Tuning a helical minibinder against the chemotaxis protein CheW

Target, CheW from a gammaproteobacterium: MTEAVDQKTSKNESAEANEVVDLDACQYLSFELDQEYYCVDILRVQEILGYNEMTRVPNTPEFVKGVLNLRGAIVPVIDLRARFSLSDSDLGKTTVIVVLSIKTATKDKIVGIIVDAVSDVLNIIKTDIKSVPETGTKVETEFLTGLVSSDNRMVMIMNVDNLLDPENFMELAV

Starting binder: NKQPTSDETLEEIIEKLEEFYEELEESDGLSLEELLEMVEDFFDDMKEEYGNYPGAEDILEFFENLAKYWVIERKKQQ

Predicted complex (target, then binder):
């Protein structure tokens, strides 16, 4: 069936053009860390890769897993479970690397993050986003911008732009 | 043969990073100022050699920041 964007079927529905300009929702990629659900703006996602072993650089924090070659570009990879002192379980069969564009003060950078699994793409309306509780989250609240309920699950919206900020290398700042 | 010199370049960068981090670990007698200068000089050279390679400047900045943090923390323990 040709769906074709046939904008002429409803001539007296000029409000229909407003539906096409979607101010209601943004899409987020959901993922799992330590049995909890998180998400990130899908526009930040460059690629999703199956997990492969990487060579670590000695004397770096445990959450620095190494570097990978992404179609000729070099990308650092960090393990979010280790970064946030989450589960110490072994890597699972669903483990993936999510390659993200993050914004820094000077320019956009690319980073790979290791997560336990990727789940769904969520449509999140900004007015549905609630404040993060001050306590009770496994991930530090400075890395969370909000939370939303989706399919009877709590999903935390992650702020990934701070992941490469030097002051966030907490083991090194003790 | 789809993986051209980019994989070889990545391996070179990683090898040089590993050797440098080992050298830093073995540099017990240097002051903090000397260690920071050593880090800056190494990464300036790396950016000059590899900076045109896609993504290289960003990952070198990342590892430079890690190295600076490491030498600062080590000197705090002395």
């Amino acid at each position: 069936m040709t769906e074709a964007v046939d904008q002429k079927t409803s001539k007296n529905e000029s409000a229909e053009a407003n539906e096409v300009v979607d101010l209601d929702a943004c899409q987020y990629l959901s993922f799992e860390l330590d049995q909890e659900y998180y998400c990130v703006d899908i526009l930040r996602v460059q690629e999703i890769l199956g997990y492969n072993e990487m060579t670590r650089v000695p004397n770096t924090p445990e959450f620095v897993k190494g570097v990978l070659n992404l179609r000729g570009a070099i990308v650092p990879v960090i393990d979010l479970r280790a970064r946030f002192s989450l589960s110490d379980s072994d890597l699972g069969k669903t483990t993936v690397i999510v390659v993200l564009s993050i914004k820094t003060a000077t320019k956009d950078k690319i980073v790979g993050i290791i997560v336990d699994a990727v789940s769904d793409v969520l449509n999140i309306i900004k007015t549905d986003i609630k404040s993060v509780p001050e306590t009770g989250t496994k991930v530090e609240t400075e890395f969370l911008t909000g939370l939303v309920s989706s399919d009877n699950r709590m999903v935390m919206i992650m702020n990934v732009d701070n992941l490469l900020d030097p002051e966030n290398f907490m083991e090194l700042a003790v | 043969n789809k993986q051209p010199t980019s994989d070889e370049t990545l391996e070179e960068i990683i090898e040089k990073l590993e050797e440098f981090y080992e050298e830093l670990e073995e540099s017990d007698g240097l002051s903090l100022e000397e260690l920071l200068e050593m880090v800056e000089d190494f990464f300036d050279d790396m950016k000059e050699e590899y900076g045109n390679y896609p993504g290289a400047e960003d990952i070198l900045e990342f590892f430079e920041n890690l190295a600076k943090y490491w030498v600062i923390e080590r000197k705090k323990q002395q």

The site on CheW spans a loop from Thr55 to Val64, strands bearing Val67, Asn69, Ile74 and Pro76, and a helical stretch including Pro166, Phe169 and Ala173. Lys107 and Lys109 add positive charge. The binder meets this largely nonpolar surface mainly with its first and third helices. The structures and the effects of each sequence change are computed, not measured. Each mutant is built on the baseline, the best design so far, and compared with it.

The first mutant changes glutamate 25 to glutamine in the first helix and phenylalanine 62 to asparagine in the third. Predicted affinity decreases, and no reliable complex emerges. Glu25 had hydrogen-bonded to CheW's Asn59, while Phe62 lay against its Val64, Pro76, Leu164 and Phe169. Replacing that ring with a small polar group is the likelier cause.

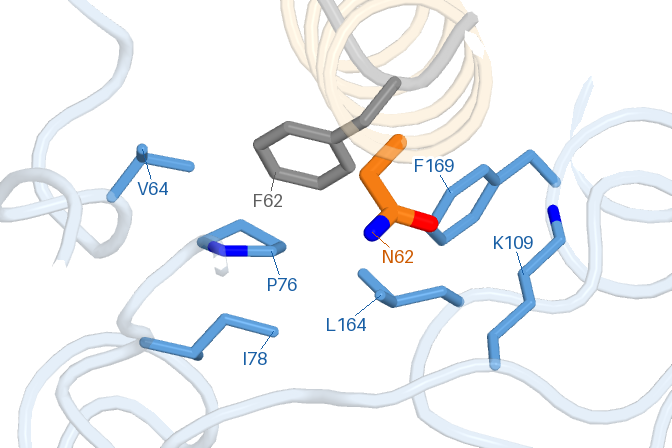
Phenylalanine 62 (old side chain, gray) to asparagine (new, orange), with target Val64, Pro76, Leu164 and Phe169 in blue. These views use one predicted model apiece and draw its polar contacts as dashes; a bond that most other predictions lack is treated as absent in the text.

Changing leucine 10 to phenylalanine in the first helix and aspartate 58 to proline in the third sharply decreases predicted affinity. Leu10 had fitted against target Val67, Asn69 and Ile74, and Asp58 had paired with target Lys107. The binder's placement is now uncertain. A ring may crowd the first spot, while proline removes the charge and may distort the helix.

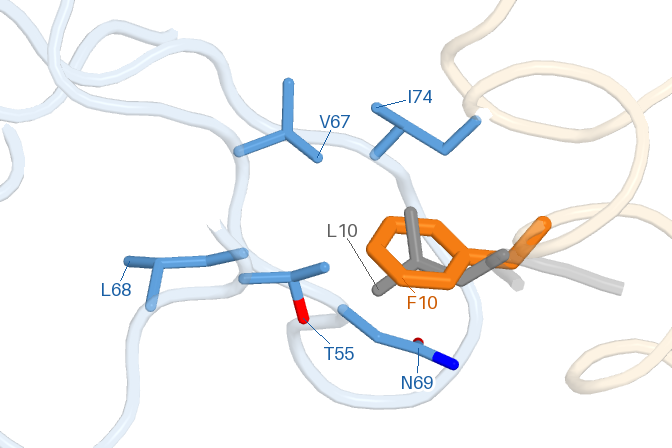
Leucine 10 to phenylalanine, near target Val67, Asn69 and Ile74.

With glutamate 25 to lysine and, late in the third helix, glutamate 73 to aspartate, predicted affinity holds level and the baseline stays. The hydrogen bond to target Asn59 and the packing on target Ala173 give way to glancing contacts, so neither seems essential.

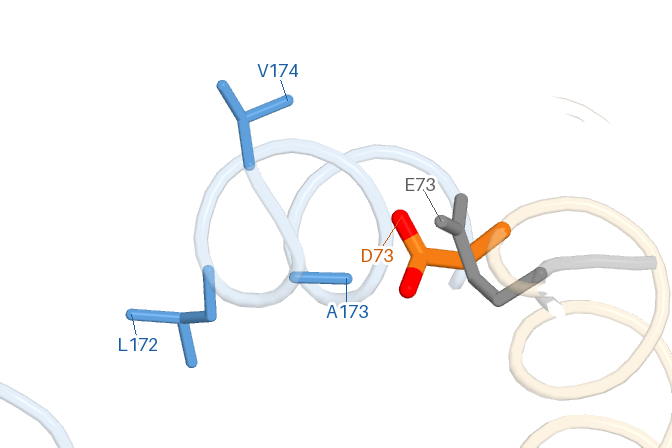
Glutamate 73 to aspartate, beside target Ala173 and Val174.

Phenylalanine 63 to leucine, in the third helix, increases predicted affinity. The ring had touched CheW's Val57, Thr60, Val64 and Val67, whereas leucine keeps only Val57. However, binder Leu10 and Ile14 gain contact with target Thr55, so the smaller side chain may let the first helix settle against the loop. This mutant becomes the baseline.

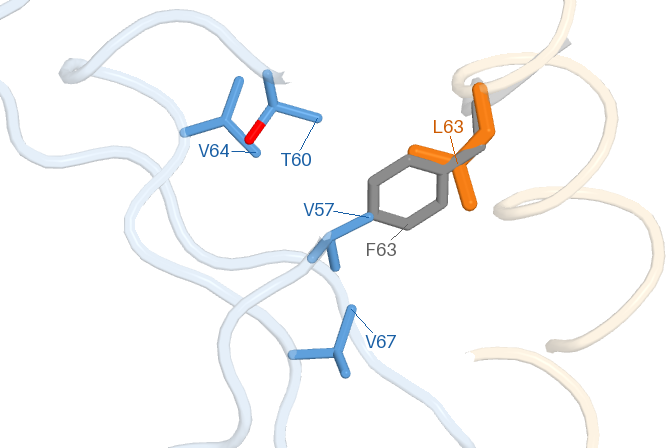
Phenylalanine 63 to leucine, among target Val57, Thr60, Val64 and Val67.

Glycine 55 to glutamate, in the loop before the third helix, and glutamate 61 to threonine, within that helix, leave predicted affinity about the same. Glu55 adds a hydrogen bond to the backbone of target Ala73, while Thr61 gives up a salt bridge to target Lys109. Gain and loss may cancel, and neither mutation is kept.

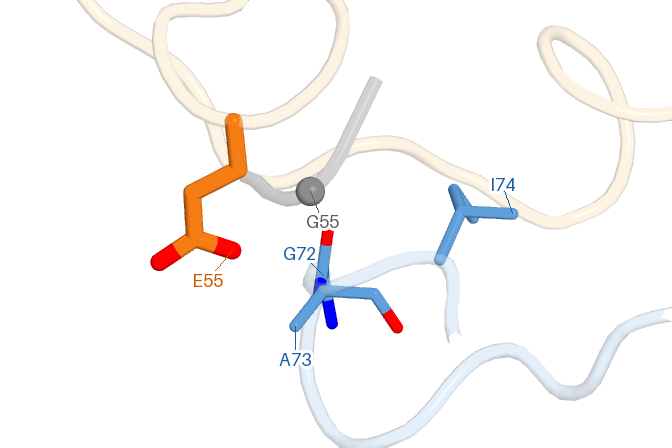
Glycine 55 to glutamate, near target Gly72, Ala73 and Ile74.

Predicted affinity increases with threonine 5 to methionine, near the amino terminus, and isoleucine 59 to phenylalanine, in the third helix. Thr5 had no stable contact, but Met5 rests on target Ile74 and hydrogen-bonds through its backbone to target Asn69 and Gly72. Phe59 retains CheW's Val67 and Ile74 and trades Pro76 for Val57. Either could be improving nonpolar coverage of the strands, and both join the baseline.

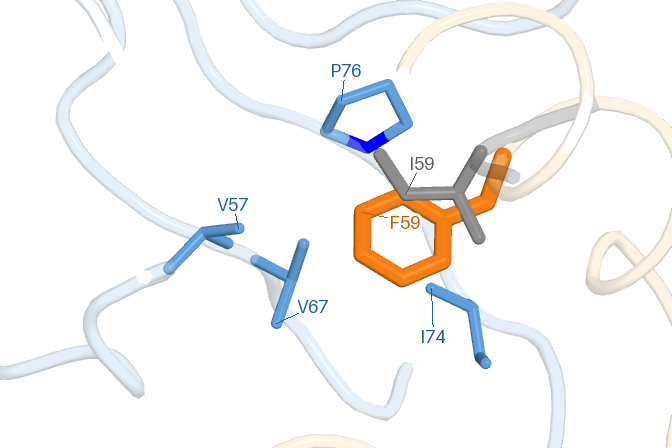
Isoleucine 59 to phenylalanine, with target Val57, Val67, Ile74 and Pro76.

Next come phenylalanine 43 to isoleucine in the second helix and asparagine 65 to methionine in the third, and predicted affinity increases. Asn65 only brushed target Pro166, whereas the flexible, nonpolar methionine covers both Pro166 and Phe169. That is a plausible source of the gain, although position 43, which stays off the interface, could act through the fold. Both carry forward.

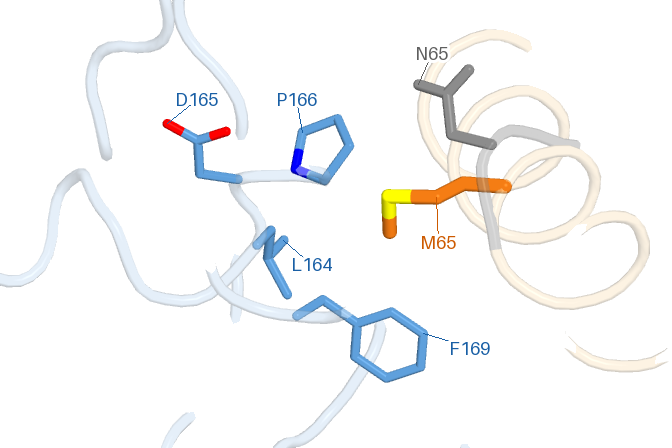
Asparagine 65 to methionine, beside target Pro166 and Phe169.

Proline 54 to methionine, in the loop before the third helix, and phenylalanine 59 to lysine bring a large decrease in predicted affinity, with no dependable binding arrangement. Pro54 had rested on target Ala73 and shared a backbone hydrogen bond with target Ile74. Methionine may loosen this loop, while lysine would put a charge against CheW's nonpolar Val57, Val67 and Ile74.

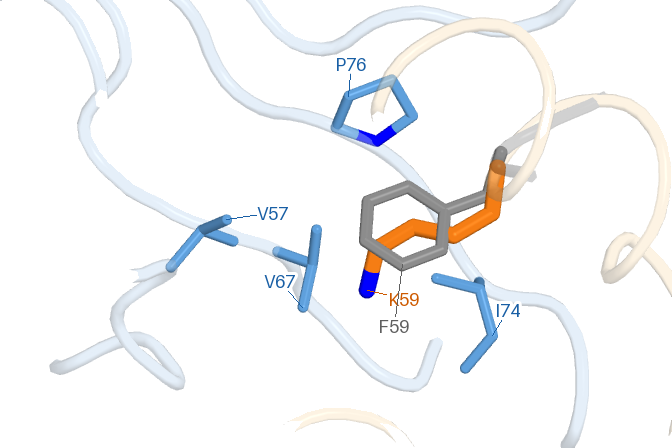
Phenylalanine 59 to lysine, with target Val57, Val67 and Ile74.

When methionine 5 goes to lysine and methionine 65 to tyrosine, predicted affinity decreases steeply. Lys5 loses both the backbone hydrogen bonds and the packing on target Ile74. Tyr65 keeps target Pro166 but not Phe169, perhaps because a rigid ring adapts less readily. Either loss could be responsible.

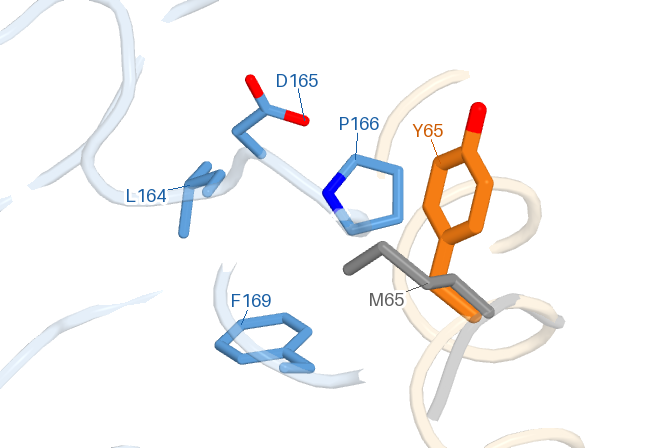
Methionine 65 to tyrosine, near target Pro166 and Phe169.

Glycine 55 to histidine makes little difference to predicted affinity and is not retained. Glycine only skimmed target Ile74, while histidine reaches target Lys109 and Ile110. Contacts lost elsewhere, including that of binder Leu10 with Ile74, may offset the addition.

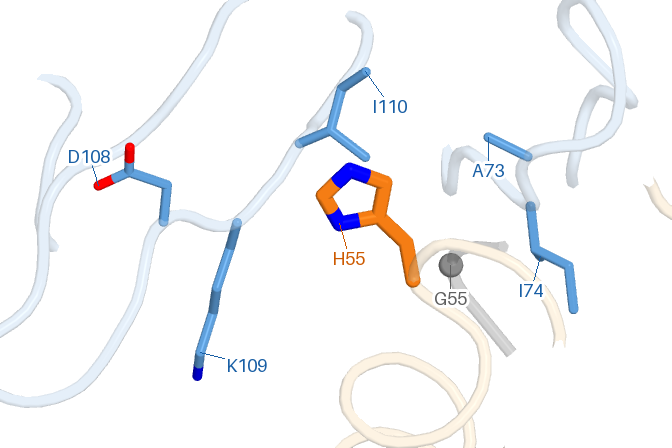
Glycine 55 to histidine, with target Ile74, Lys109 and Ile110.

In the first helix, leucine 17 to alanine and glutamate 18 to alanine leave predicted affinity essentially unchanged, so the baseline stands. Both original residues leaned on target Pro58. Ala18 still does, while Ala17 only grazes it, suggesting that long side chains are unnecessary here.

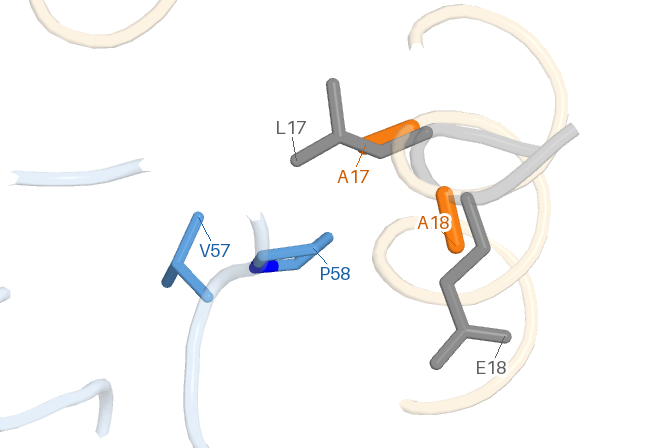
Leucine 17 and glutamate 18 to alanine, beside target Val57 and Pro58.

Combining proline 4 to leucine, near the amino terminus, with glutamate 25 to threonine and leucine 63 to proline greatly decreases predicted affinity. Leu4 gains packing on target Gly72, while positions 25 and 63 lose only faint contacts with target Asn59 and Val57. These small shifts explain little. Pro63 is the main suspect, because proline breaks a helix's backbone hydrogen bonding.

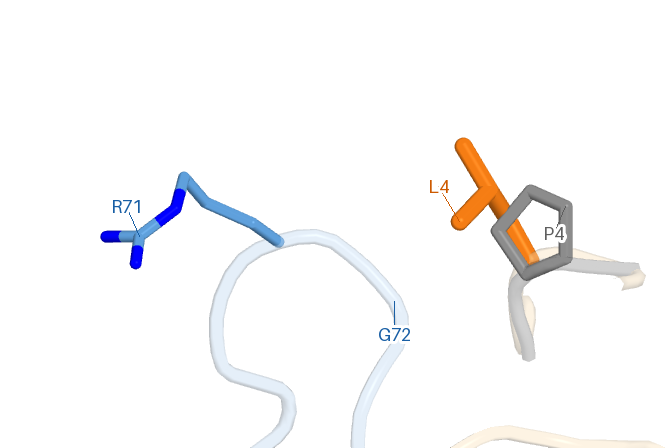
Proline 4 to leucine, near target Arg71 and Gly72.

Isoleucine 14 to phenylalanine, in the first helix, and glutamate 18 to arginine produce a marked decrease in predicted affinity. Phe14 extends from target Thr55 to Val57 and Pro58, and Arg18 stays on Pro58. Yet binder Asp7 loses its hydrogen bond to target Asn69, so the added bulk may push the helix out of position.

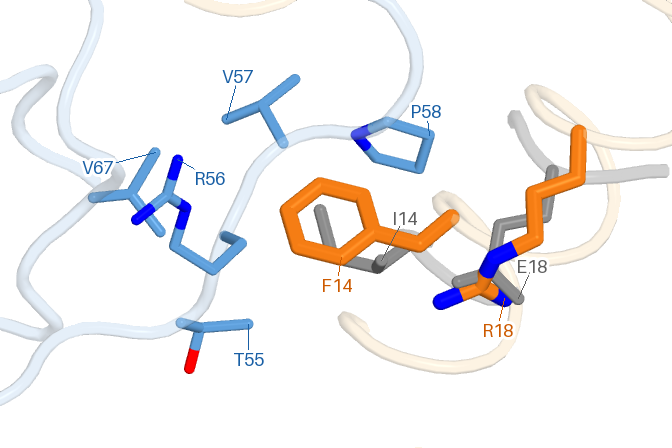
Isoleucine 14 to phenylalanine and glutamate 18 to arginine, along target Thr55, Val57 and Pro58.

With glutamate 18 to aspartate, glycine 55 to histidine and glutamate 73 to lysine, predicted affinity increases. Asp18 draws back from target Pro58, His55 now rests on target Ala73, and Lys73 reaches target Ala173, where glutamate no longer made steady contact. Binder Ile72 also meets Ala173. Since histidine alone was neutral, the gain probably depends on the other mutations or on the combination. All three enter the baseline.

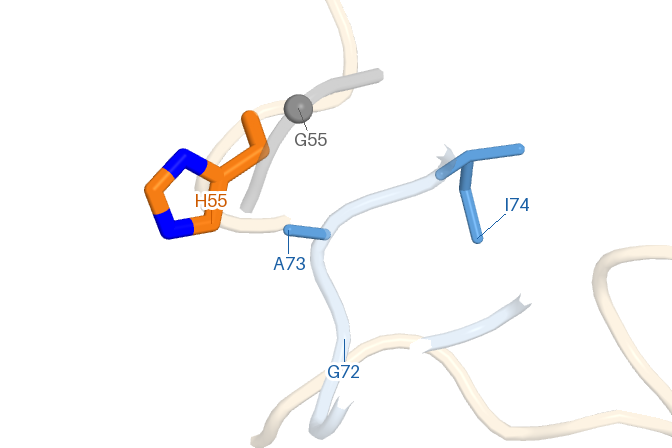
Glycine 55 to histidine, with target Gly72, Ala73 and Ile74.

Leucine 63 to tryptophan and tyrosine 69 to glycine, both in the third helix, decrease predicted affinity substantially. Position 63 goes from brushing target Val57 to hydrogen-bonding with the backbone of target Pro58, but glycine cannot replace Tyr69's packing on CheW's Pro61, Leu172 and Ala173. Glycine also destabilizes helices, and tryptophan may be too large where leucine outperformed phenylalanine.

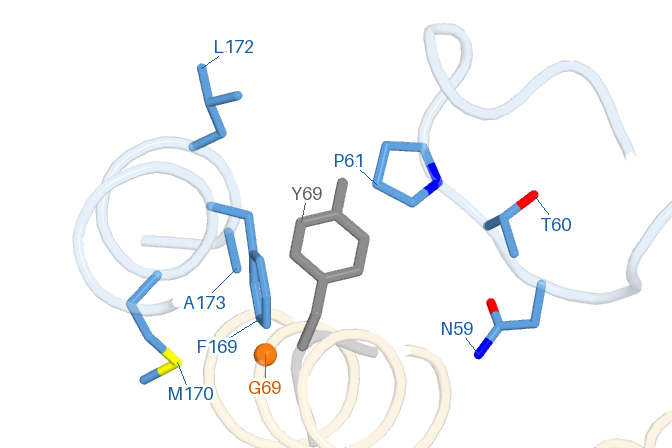
Tyrosine 69 to glycine, among target Pro61, Leu172 and Ala173.

For aspartate 7 to threonine and isoleucine 14 to glutamate, both in the first helix, predicted affinity decreases sharply and the complex cannot be modelled with confidence. Asp7 had hydrogen-bonded to target Asn69, and Ile14 lay lightly along target Thr55 to Pro58. Threonine may miss that bond, while glutamate brings charge to a partly nonpolar surface.

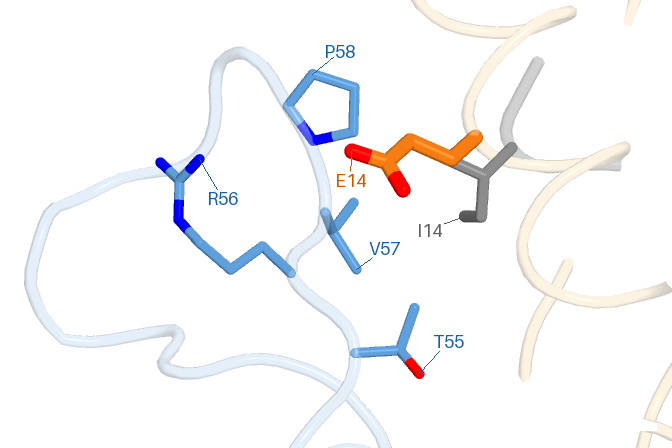
Isoleucine 14 to glutamate, beside target Thr55, Arg56, Val57 and Pro58.

The best design is therefore the standing baseline, which carries Met5, Asp18, Ile43, His55, Phe59, Leu63, Met65 and Lys73. Its interface is confidently modelled, and its predicted affinity is far above that of the starting binder.

Final binder: NKQPMSDETLEEIIEKLDEFYEELEESDGLSLEELLEMVEDFIDDMKEEYGNYPHAEDFLEFLEMLAKYWVIKRKKQQ

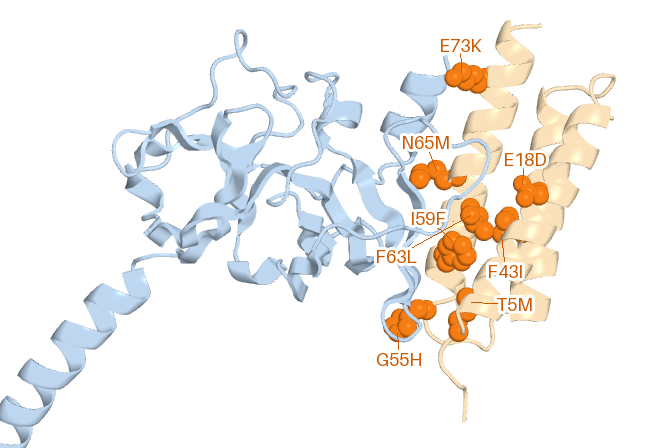
The final complex, with CheW in pale blue, the binder in pale orange and side chains that differ from the start as orange spheres.

Against CheW, the predictions favor an intact third helix with a nonpolar face: Phe59 on target Ile74, Phe62 on target Val64, Pro76 and Leu164, flexible Met65 on target Pro166 and Phe169, and Tyr69 on target Pro61, Leu172 and Ala173. At binder position 63, leucine is preferred to phenylalanine. Met5, Leu10 and Ile14 supply moderately sized nonpolar side chains at the amino end. Around these, the favored design keeps Asp7 hydrogen-bonded to target Asn69, and Asp58 and Glu61 paired with target Lys107.

Binder positions 17, 25, 55 and 73 appear more tolerant. Most mutations were tested in groups, so individual blame is uncertain, but the predictions argue against charged or small polar residues at the nonpolar contacts, bulky rings at positions 10, 14 and 63, and proline or glycine in the third helix.